# Mutating a minibinder against chorismate mutase

Target, a chorismate mutase from the Bacteroidota/Chlorobiota group: MPSPSVQELLLQVQTAPPVVPETPTEADLRPWRDRIDALDRVITYLLNERAVCANKIGHIKKKLGMPVYVPSREEDVLRNVVACNPGPLPDEAVRRLFERVIDETRSLERQRYQTEPLYDGRTGPEDE

Starting binder, 74 residues: GPMTPKEKEAERDWLEYFLGWTQEALAMLREFLAAVRAGEPFAAHLDEEAIKKNIENAKDLIAETKRRIRALDQ

The site ran along a target helix, from Arg73 to Cys84, and continued through the Asn85–Pro88 loop to Asp91. It also took in Gln14–Pro18, near the target's N terminus, and Trp32. The surface mixed charged and polar side chains with valines, prolines and a cysteine. The binder faced it with two helices and the loop between them.

All structures and binding effects described here were inferred by computation, not observed in experiments. Each candidate was made from the running best, initially the starting binder, and compared with it. Mutations always refer to binder residues.

## Candidate 1: His45Tyr

His45Tyr, in the binder's loop, improved predicted binding. Histidine had rested against target Pro17, and tyrosine kept that contact while also reaching target Trp32. Proline and tryptophan both make good partners for an aromatic ring, so the longer side chain probably helped by covering more nonpolar surface. Binder Thr22 stopped packing against target Asn80, but the candidate still became the running best.

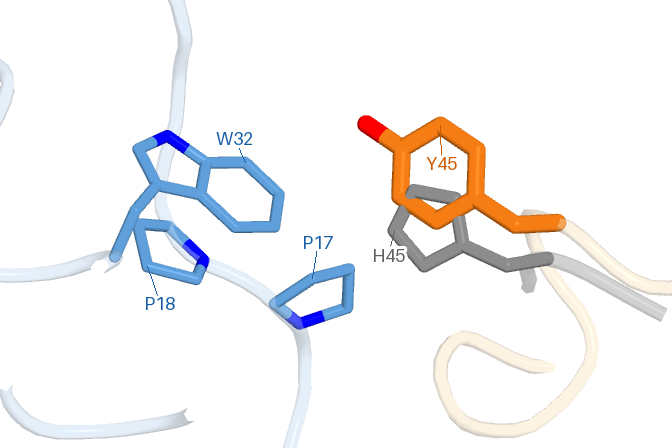
His45Tyr with target Pro17, Pro18 and Trp32; in the close-ups, the old side chain is gray, the new one orange and the target's residues blue. These views use one predicted model apiece and draw its polar contacts as dashes; the discussion ignores those that don't recur across predictions.

## Candidate 2: Trp14Arg

Trp14Arg, in the first helix, brought a large predicted loss. Tryptophan had lain across target Arg73, Asp76 and Val77 and donated a hydrogen bond to Asp76. Arginine formed a salt bridge with Asp76 but left the other two uncovered.

Binder Ala10 also lost its backbone hydrogen bond to target Arg73, Glu11 lost its salt bridge to the same residue, and Leu61 parted from target Arg79. New contacts from binder Trp21 and Ala25 to target Cys84 did not compensate. The broad indole ring apparently supported this end of the interface in a way that a charge pair could not, and Trp14 stayed.

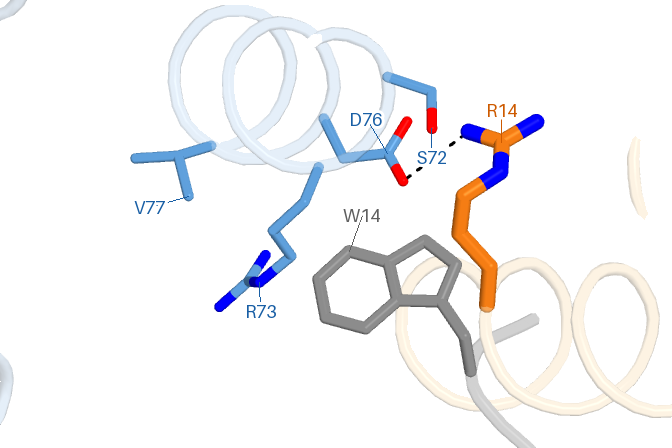
Trp14Arg with target Ser72, Arg73, Asp76 and Val77.

## Candidate 3: Leu61Phe

With Leu61Phe, in the second helix, the modelled interface deteriorated. Leucine had leaned on target Arg79, whose side chain has a nonpolar stem. Phenylalanine touched both Arg79 and Ala83, while binder Asp47 lost contact with target Gly87. The rigid ring may have fitted less comfortably, although the contacts give no clear explanation. Leu61 was retained.

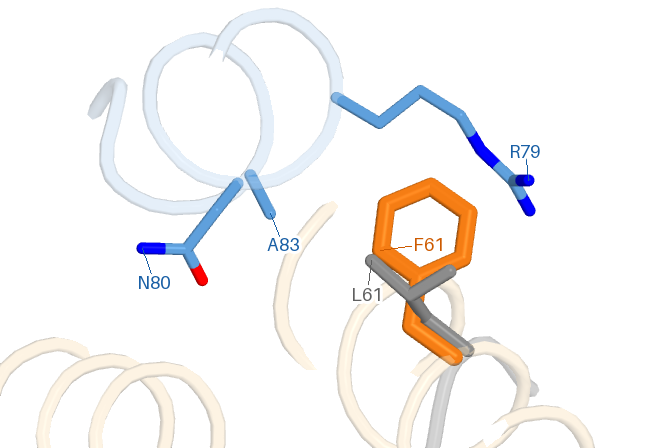
Leu61Phe with target Arg79, Asn80 and Ala83.

## Candidate 4: Ala44Pro

Predicted binding was reduced by the loop mutation Ala44Pro. Alanine had only grazed target Pro17, and proline made no lasting contact. Two other loop contacts disappeared: binder Pro41 with target Ala16, and binder Asp47 with target Gly87. Because proline restricts the backbone and lacks an amide hydrogen, it may have altered how the loop presented its other residues. The mutation was dropped.

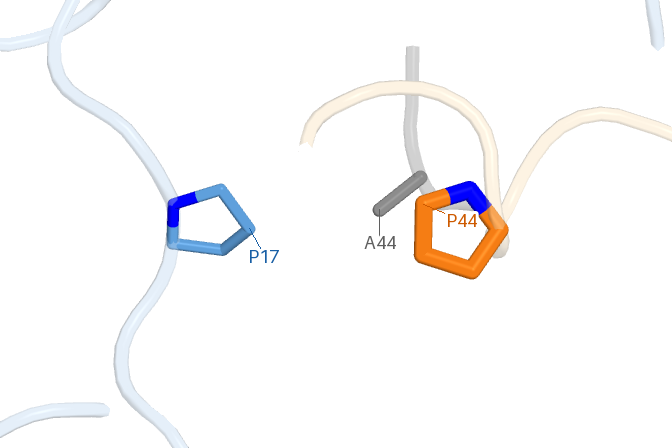
Ala44Pro with target Pro17.

## Candidate 5: Thr22Leu, Glu24Arg and Phe42Trp

Thr22Leu and Glu24Arg in the first helix, together with Phe42Trp in the loop, gave a predicted gain. In the running best, Thr22 had hydrogen-bonded to target Asn80, and leucine replaced that bond with a packing contact. Position 24 did not consistently meet the target as either glutamate or arginine. At position 42, the larger tryptophan settled against target Gln14, which phenylalanine had only brushed.

Closer packing is a plausible reason for the gain, but no mutation was tested alone, so none can take the credit. All three entered the running best.

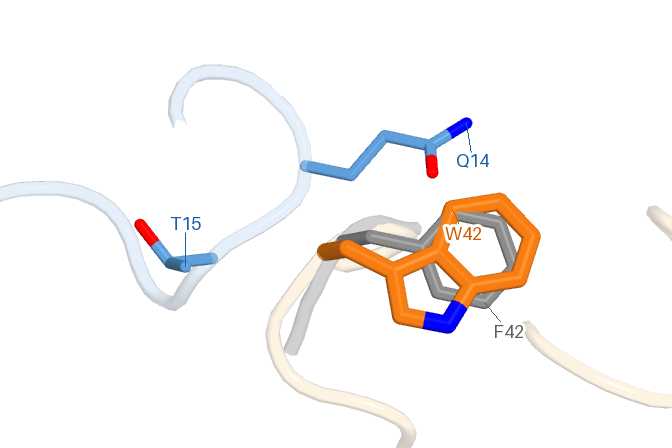
Phe42Trp with target Gln14 and Thr15.

## Candidate 6: Trp21Phe

Trp21Phe, in the first helix, reduced predicted binding. Tryptophan had covered target Val77 and Asn80, whereas phenylalanine kept only a glancing contact with Asn80. The mutation preserved aromatic character, but a single ring seemed too small to span this part of the target helix. Trp21 remained.

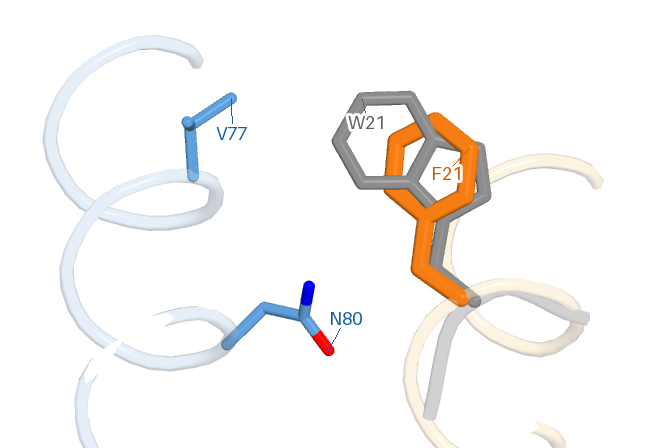
Trp21Phe with target Val77 and Asn80.

## Candidate 7: Glu11Ile

The modelled interface deteriorated sharply with Glu11Ile, near the start of the first helix. Glutamate had formed a salt bridge with target Arg73. Isoleucine could not, and merely skimmed target Val70, while binder Ala10 picked up a contact with target Pro67. These nonpolar contacts appeared to be poor substitutes for the charge pair, and the candidate was set aside.

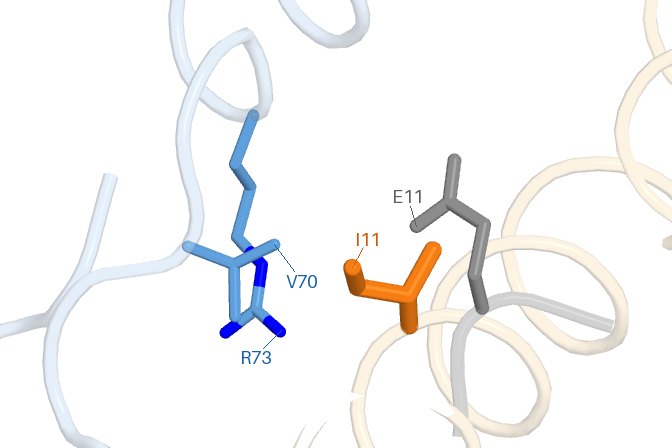
Glu11Ile with target Val70 and Arg73.

## Candidate 8: Asn54Leu

A large predicted loss followed Asn54Leu, in the second helix. Asparagine had sat against target Ala83 and hydrogen-bonded to both the backbone of Asn85 and Asp91. With leucine, the binder could not be placed reliably on the target, so its new contacts were unknown. Leucine is similar in size but has no polar side-chain atoms, which suggests that the hydrogen bonds mattered. Asn54 was kept.

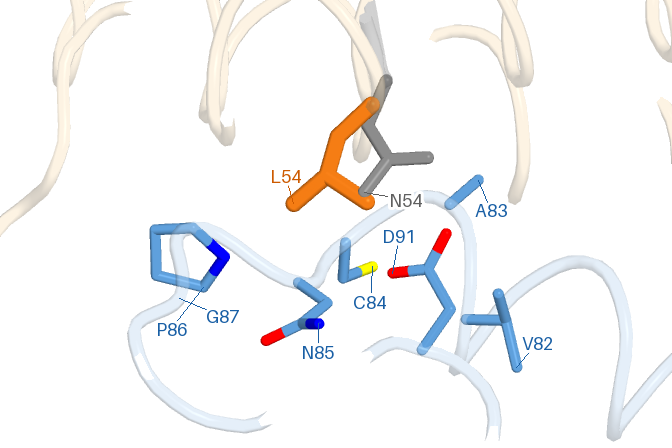
Asn54Leu, laid onto the earlier design's pose, with target Val82 through Gly87 and Asp91.

## Candidate 9: Glu11Met

Glu11Met reduced predicted binding. The salt bridge to target Arg73 was gone, and methionine found no stable partner. Binder Arg68 no longer lay close to target Arg79, but any relief of that like-charge repulsion was not enough. The loss was smaller than with isoleucine, perhaps because methionine is more flexible and better suited to a helix. Both results pointed to a need for negative charge here, and Glu11 stayed.

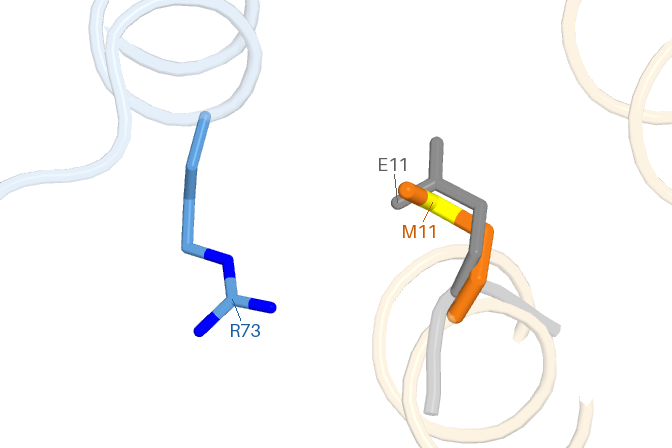
Glu11Met with target Arg73.

## Candidate 10: Asp47Asn

Predicted binding was essentially unchanged by Asp47Asn, in the loop. Contact with target Gly87 lapsed, but the hydrogen bond to target Pro86 survived. That bond joined the two backbones, which probably explains why the side chain could lose its charge with so little effect. The running best kept Asp47.

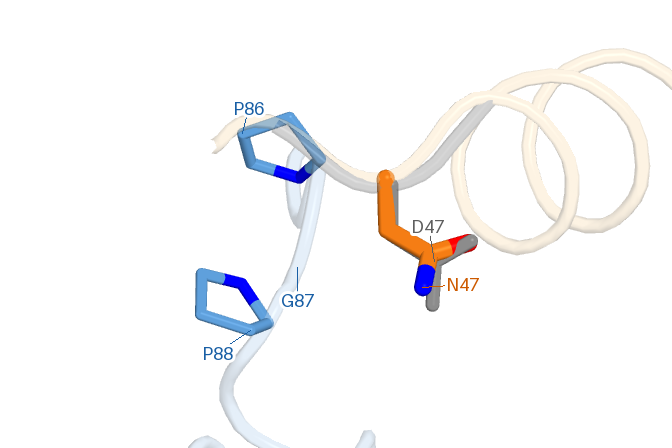
Asp47Asn with target Pro86, Gly87 and Pro88.

## Candidate 11: Ala25Lys

Ala25Lys, in the first helix, greatly reduced predicted binding. Alanine had only lightly touched target Asn80 and Cys84, yet the lysine variant yielded no dependable model of the complex. A long, charged side chain probably had no room where the two helices approached each other. A residue with little contact can still be important for being small, and Ala25 was retained.

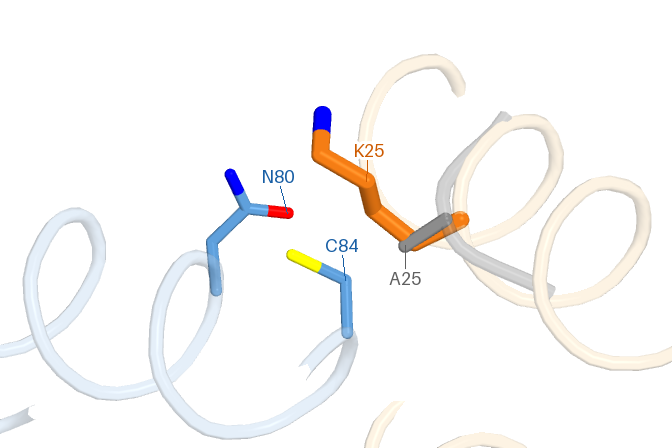
Ala25Lys with target Asn80 and Cys84.

## Candidate 12: Phe18Ser

With Phe18Ser, in the first helix, the modelled interface improved. Phenylalanine had rested on target Asp76 and Asn80, both polar, whereas serine made a hydrogen bond to Asn80. Nearby, binder Trp21 left target Val77 and came to lie against Val81 and Cys84, while still touching Asn80.

The hydroxyl may have suited this polar patch better, and removing the ring may have let Trp21 find a better seat. The two effects could not be separated. This candidate became the running best.

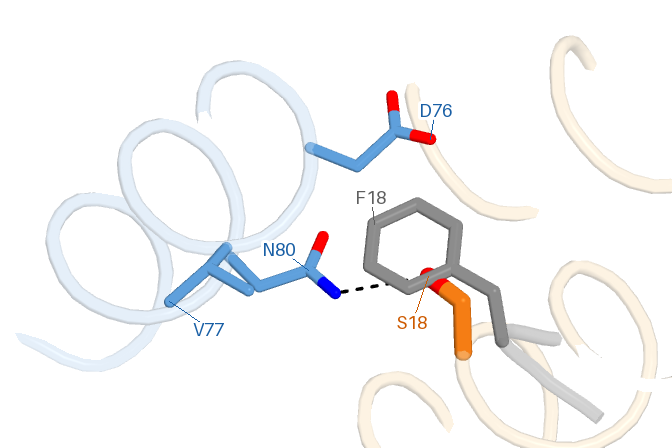
Phe18Ser with target Asp76, Val77 and Asn80.

## Candidate 13: Ala10Glu

Ala10Glu, in the first helix, left predicted binding about the same. Both residues hydrogen-bonded to target Arg73 through their backbone, and glutamate added no salt bridge. An opposite charge nearby seemingly offered little unless it actually paired with the arginine. The mutation was not carried forward.

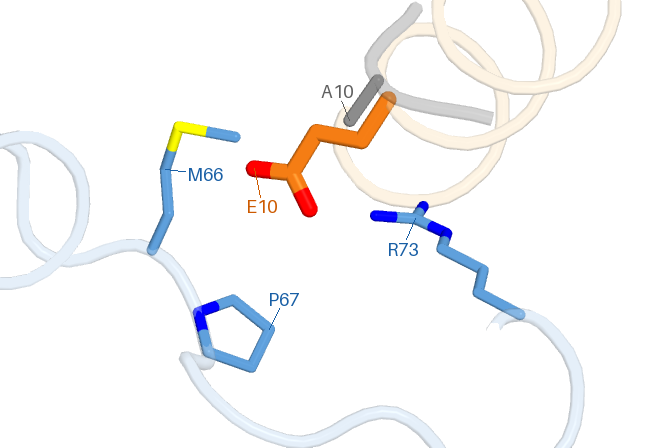
Ala10Glu with target Met66, Pro67 and Arg73.

## Candidate 14: Glu11Gln, Met28Gly and Glu64Leu

Combining Glu11Gln and Met28Gly in the first helix with Glu64Leu in the second produced a large predicted loss. Gln11 kept only a faint contact with target Arg73 in place of the salt bridge. Gly28 gave up methionine's contact with target Cys84, although binder Ala25 moved against that residue. Leu64 lost the salt bridge to target Arg79 and found no replacement.

Glycine also tends to destabilize helices, so several causes were possible and none was isolated. The candidate was discarded.

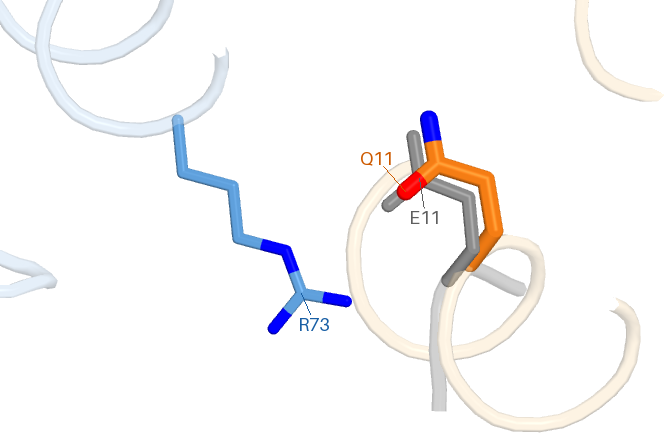
Glu11Gln with target Arg73.

## Candidate 15: Trp21Tyr, Asn54His and Glu64Trp

The modelled interface deteriorated markedly with Trp21Tyr, Asn54His and Glu64Trp. Tyr21 still reached target Asn80 and Cys84 but missed Val81. His54 lay against target Val82, Ala83 and Asn85 and preserved the hydrogen bonds to the Asn85 backbone and Asp91. It lacked the bond to the Val82 backbone that asparagine made in the running best. Trp64 lost the salt bridge to target Arg79 and did not otherwise engage the target.

Elsewhere, binder Ser18 lost its hydrogen bond to target Asn80, while binder Trp42 regained a contact with target Gln14 that had lapsed in the running best. The loss could not be assigned to one mutation, and none was kept.

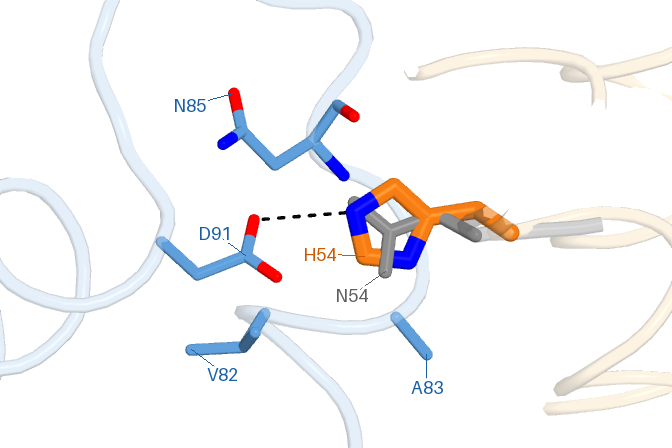
Asn54His with target Val82, Ala83, Asn85 and Asp91.

## Candidate 16: Ala10Met, Met28Leu and Leu29Lys

Predicted binding was greatly reduced by Ala10Met, Met28Leu and Leu29Lys, all in the first helix. Ala10 had supplied a backbone hydrogen bond to target Arg73, and Met28 and Leu29 had both nestled against target Cys84. The variant had no trustworthy binding position. Placing a charged lysine in the nonpolar cluster around Cys84 was a plausible cause, though the other mutations could have contributed. The running best stood.

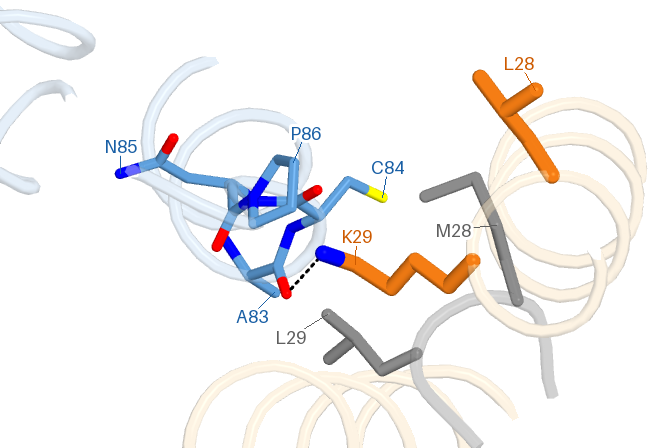
Leu29Lys and Met28Leu with target Ala83, Cys84, Asn85 and Pro86.

## Candidate 17: Glu64Asp

Glu64Asp, in the second helix, gave a predicted loss. Glutamate had formed a salt bridge with target Arg79, but aspartate, shorter by a methylene group, hardly reached it. Since the charge was preserved, side-chain length probably mattered here. Glu64 was retained.

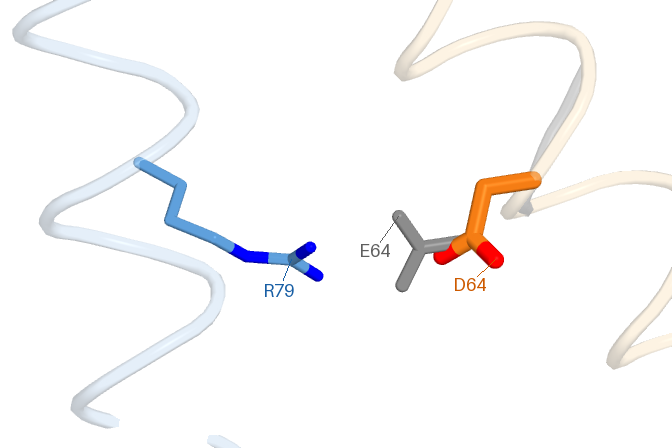
Glu64Asp with target Arg79.

## The final design

The best design overall was candidate 12, which carried Phe18Ser, Thr22Leu, Glu24Arg, Phe42Trp and His45Tyr. Its predicted binding was greatly improved over the start, and its interface was modelled with confidence.

Final binder: GPMTPKEKEAERDWLEYSLGWLQRALAMLREFLAAVRAGEPWAAYLDEEAIKKNIENAKDLIAETKRRIRALDQ

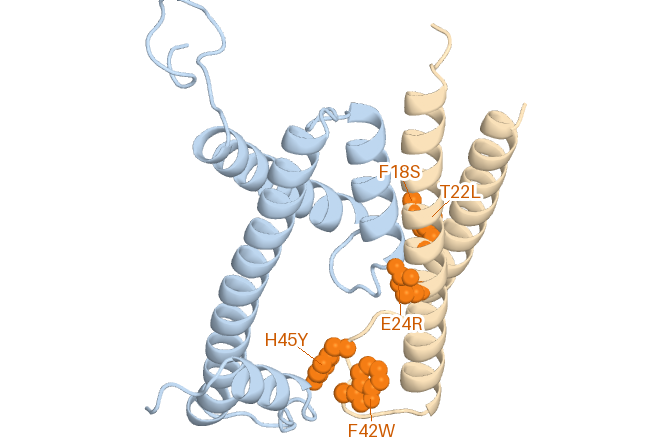
The whole final complex, with the target in pale blue, the binder in pale orange and the side chains that differ from the start as orange spheres.

## What this target wants from a binder

Along the target helix, the predictions favored tryptophan at binder position 14, over target Arg73, Asp76 and Val77, and at position 21, over target Asn80, Val81 and Cys84. Between them, a small polar serine at 18 suited target Asn80. Position 25 did better with alanine than with lysine. Binder Met28 and Leu29 gave target Cys84 a nonpolar surround, while Phe32, Leu46 and Ile51 did the same for Pro86, although none of these was mutated alone.

The favored polar contacts were glutamates at binder positions 11 and 64, reaching target Arg73 and Arg79, and asparagine at 54, bonding to the target backbone and Asp91. Binder Lys53 and Arg68 paired with target Asp91 and Asp76 but went untested. In the binder's loop, tyrosine at 45 was preferred for spanning target Pro17 and Trp32. Positions 10 and 47 bonded through their backbones and tolerated the single mutations tried.

The predictions argued against replacing either interface tryptophan at 14 or 21, neutralizing Glu11, shortening Glu64 or making position 54 nonpolar. They also disfavored lysine beside target Cys84, proline at binder position 44 and phenylalanine at 61. Larger side chains were not an advantage in themselves: the modelled interface did best where size and polarity matched the opposing patch of target.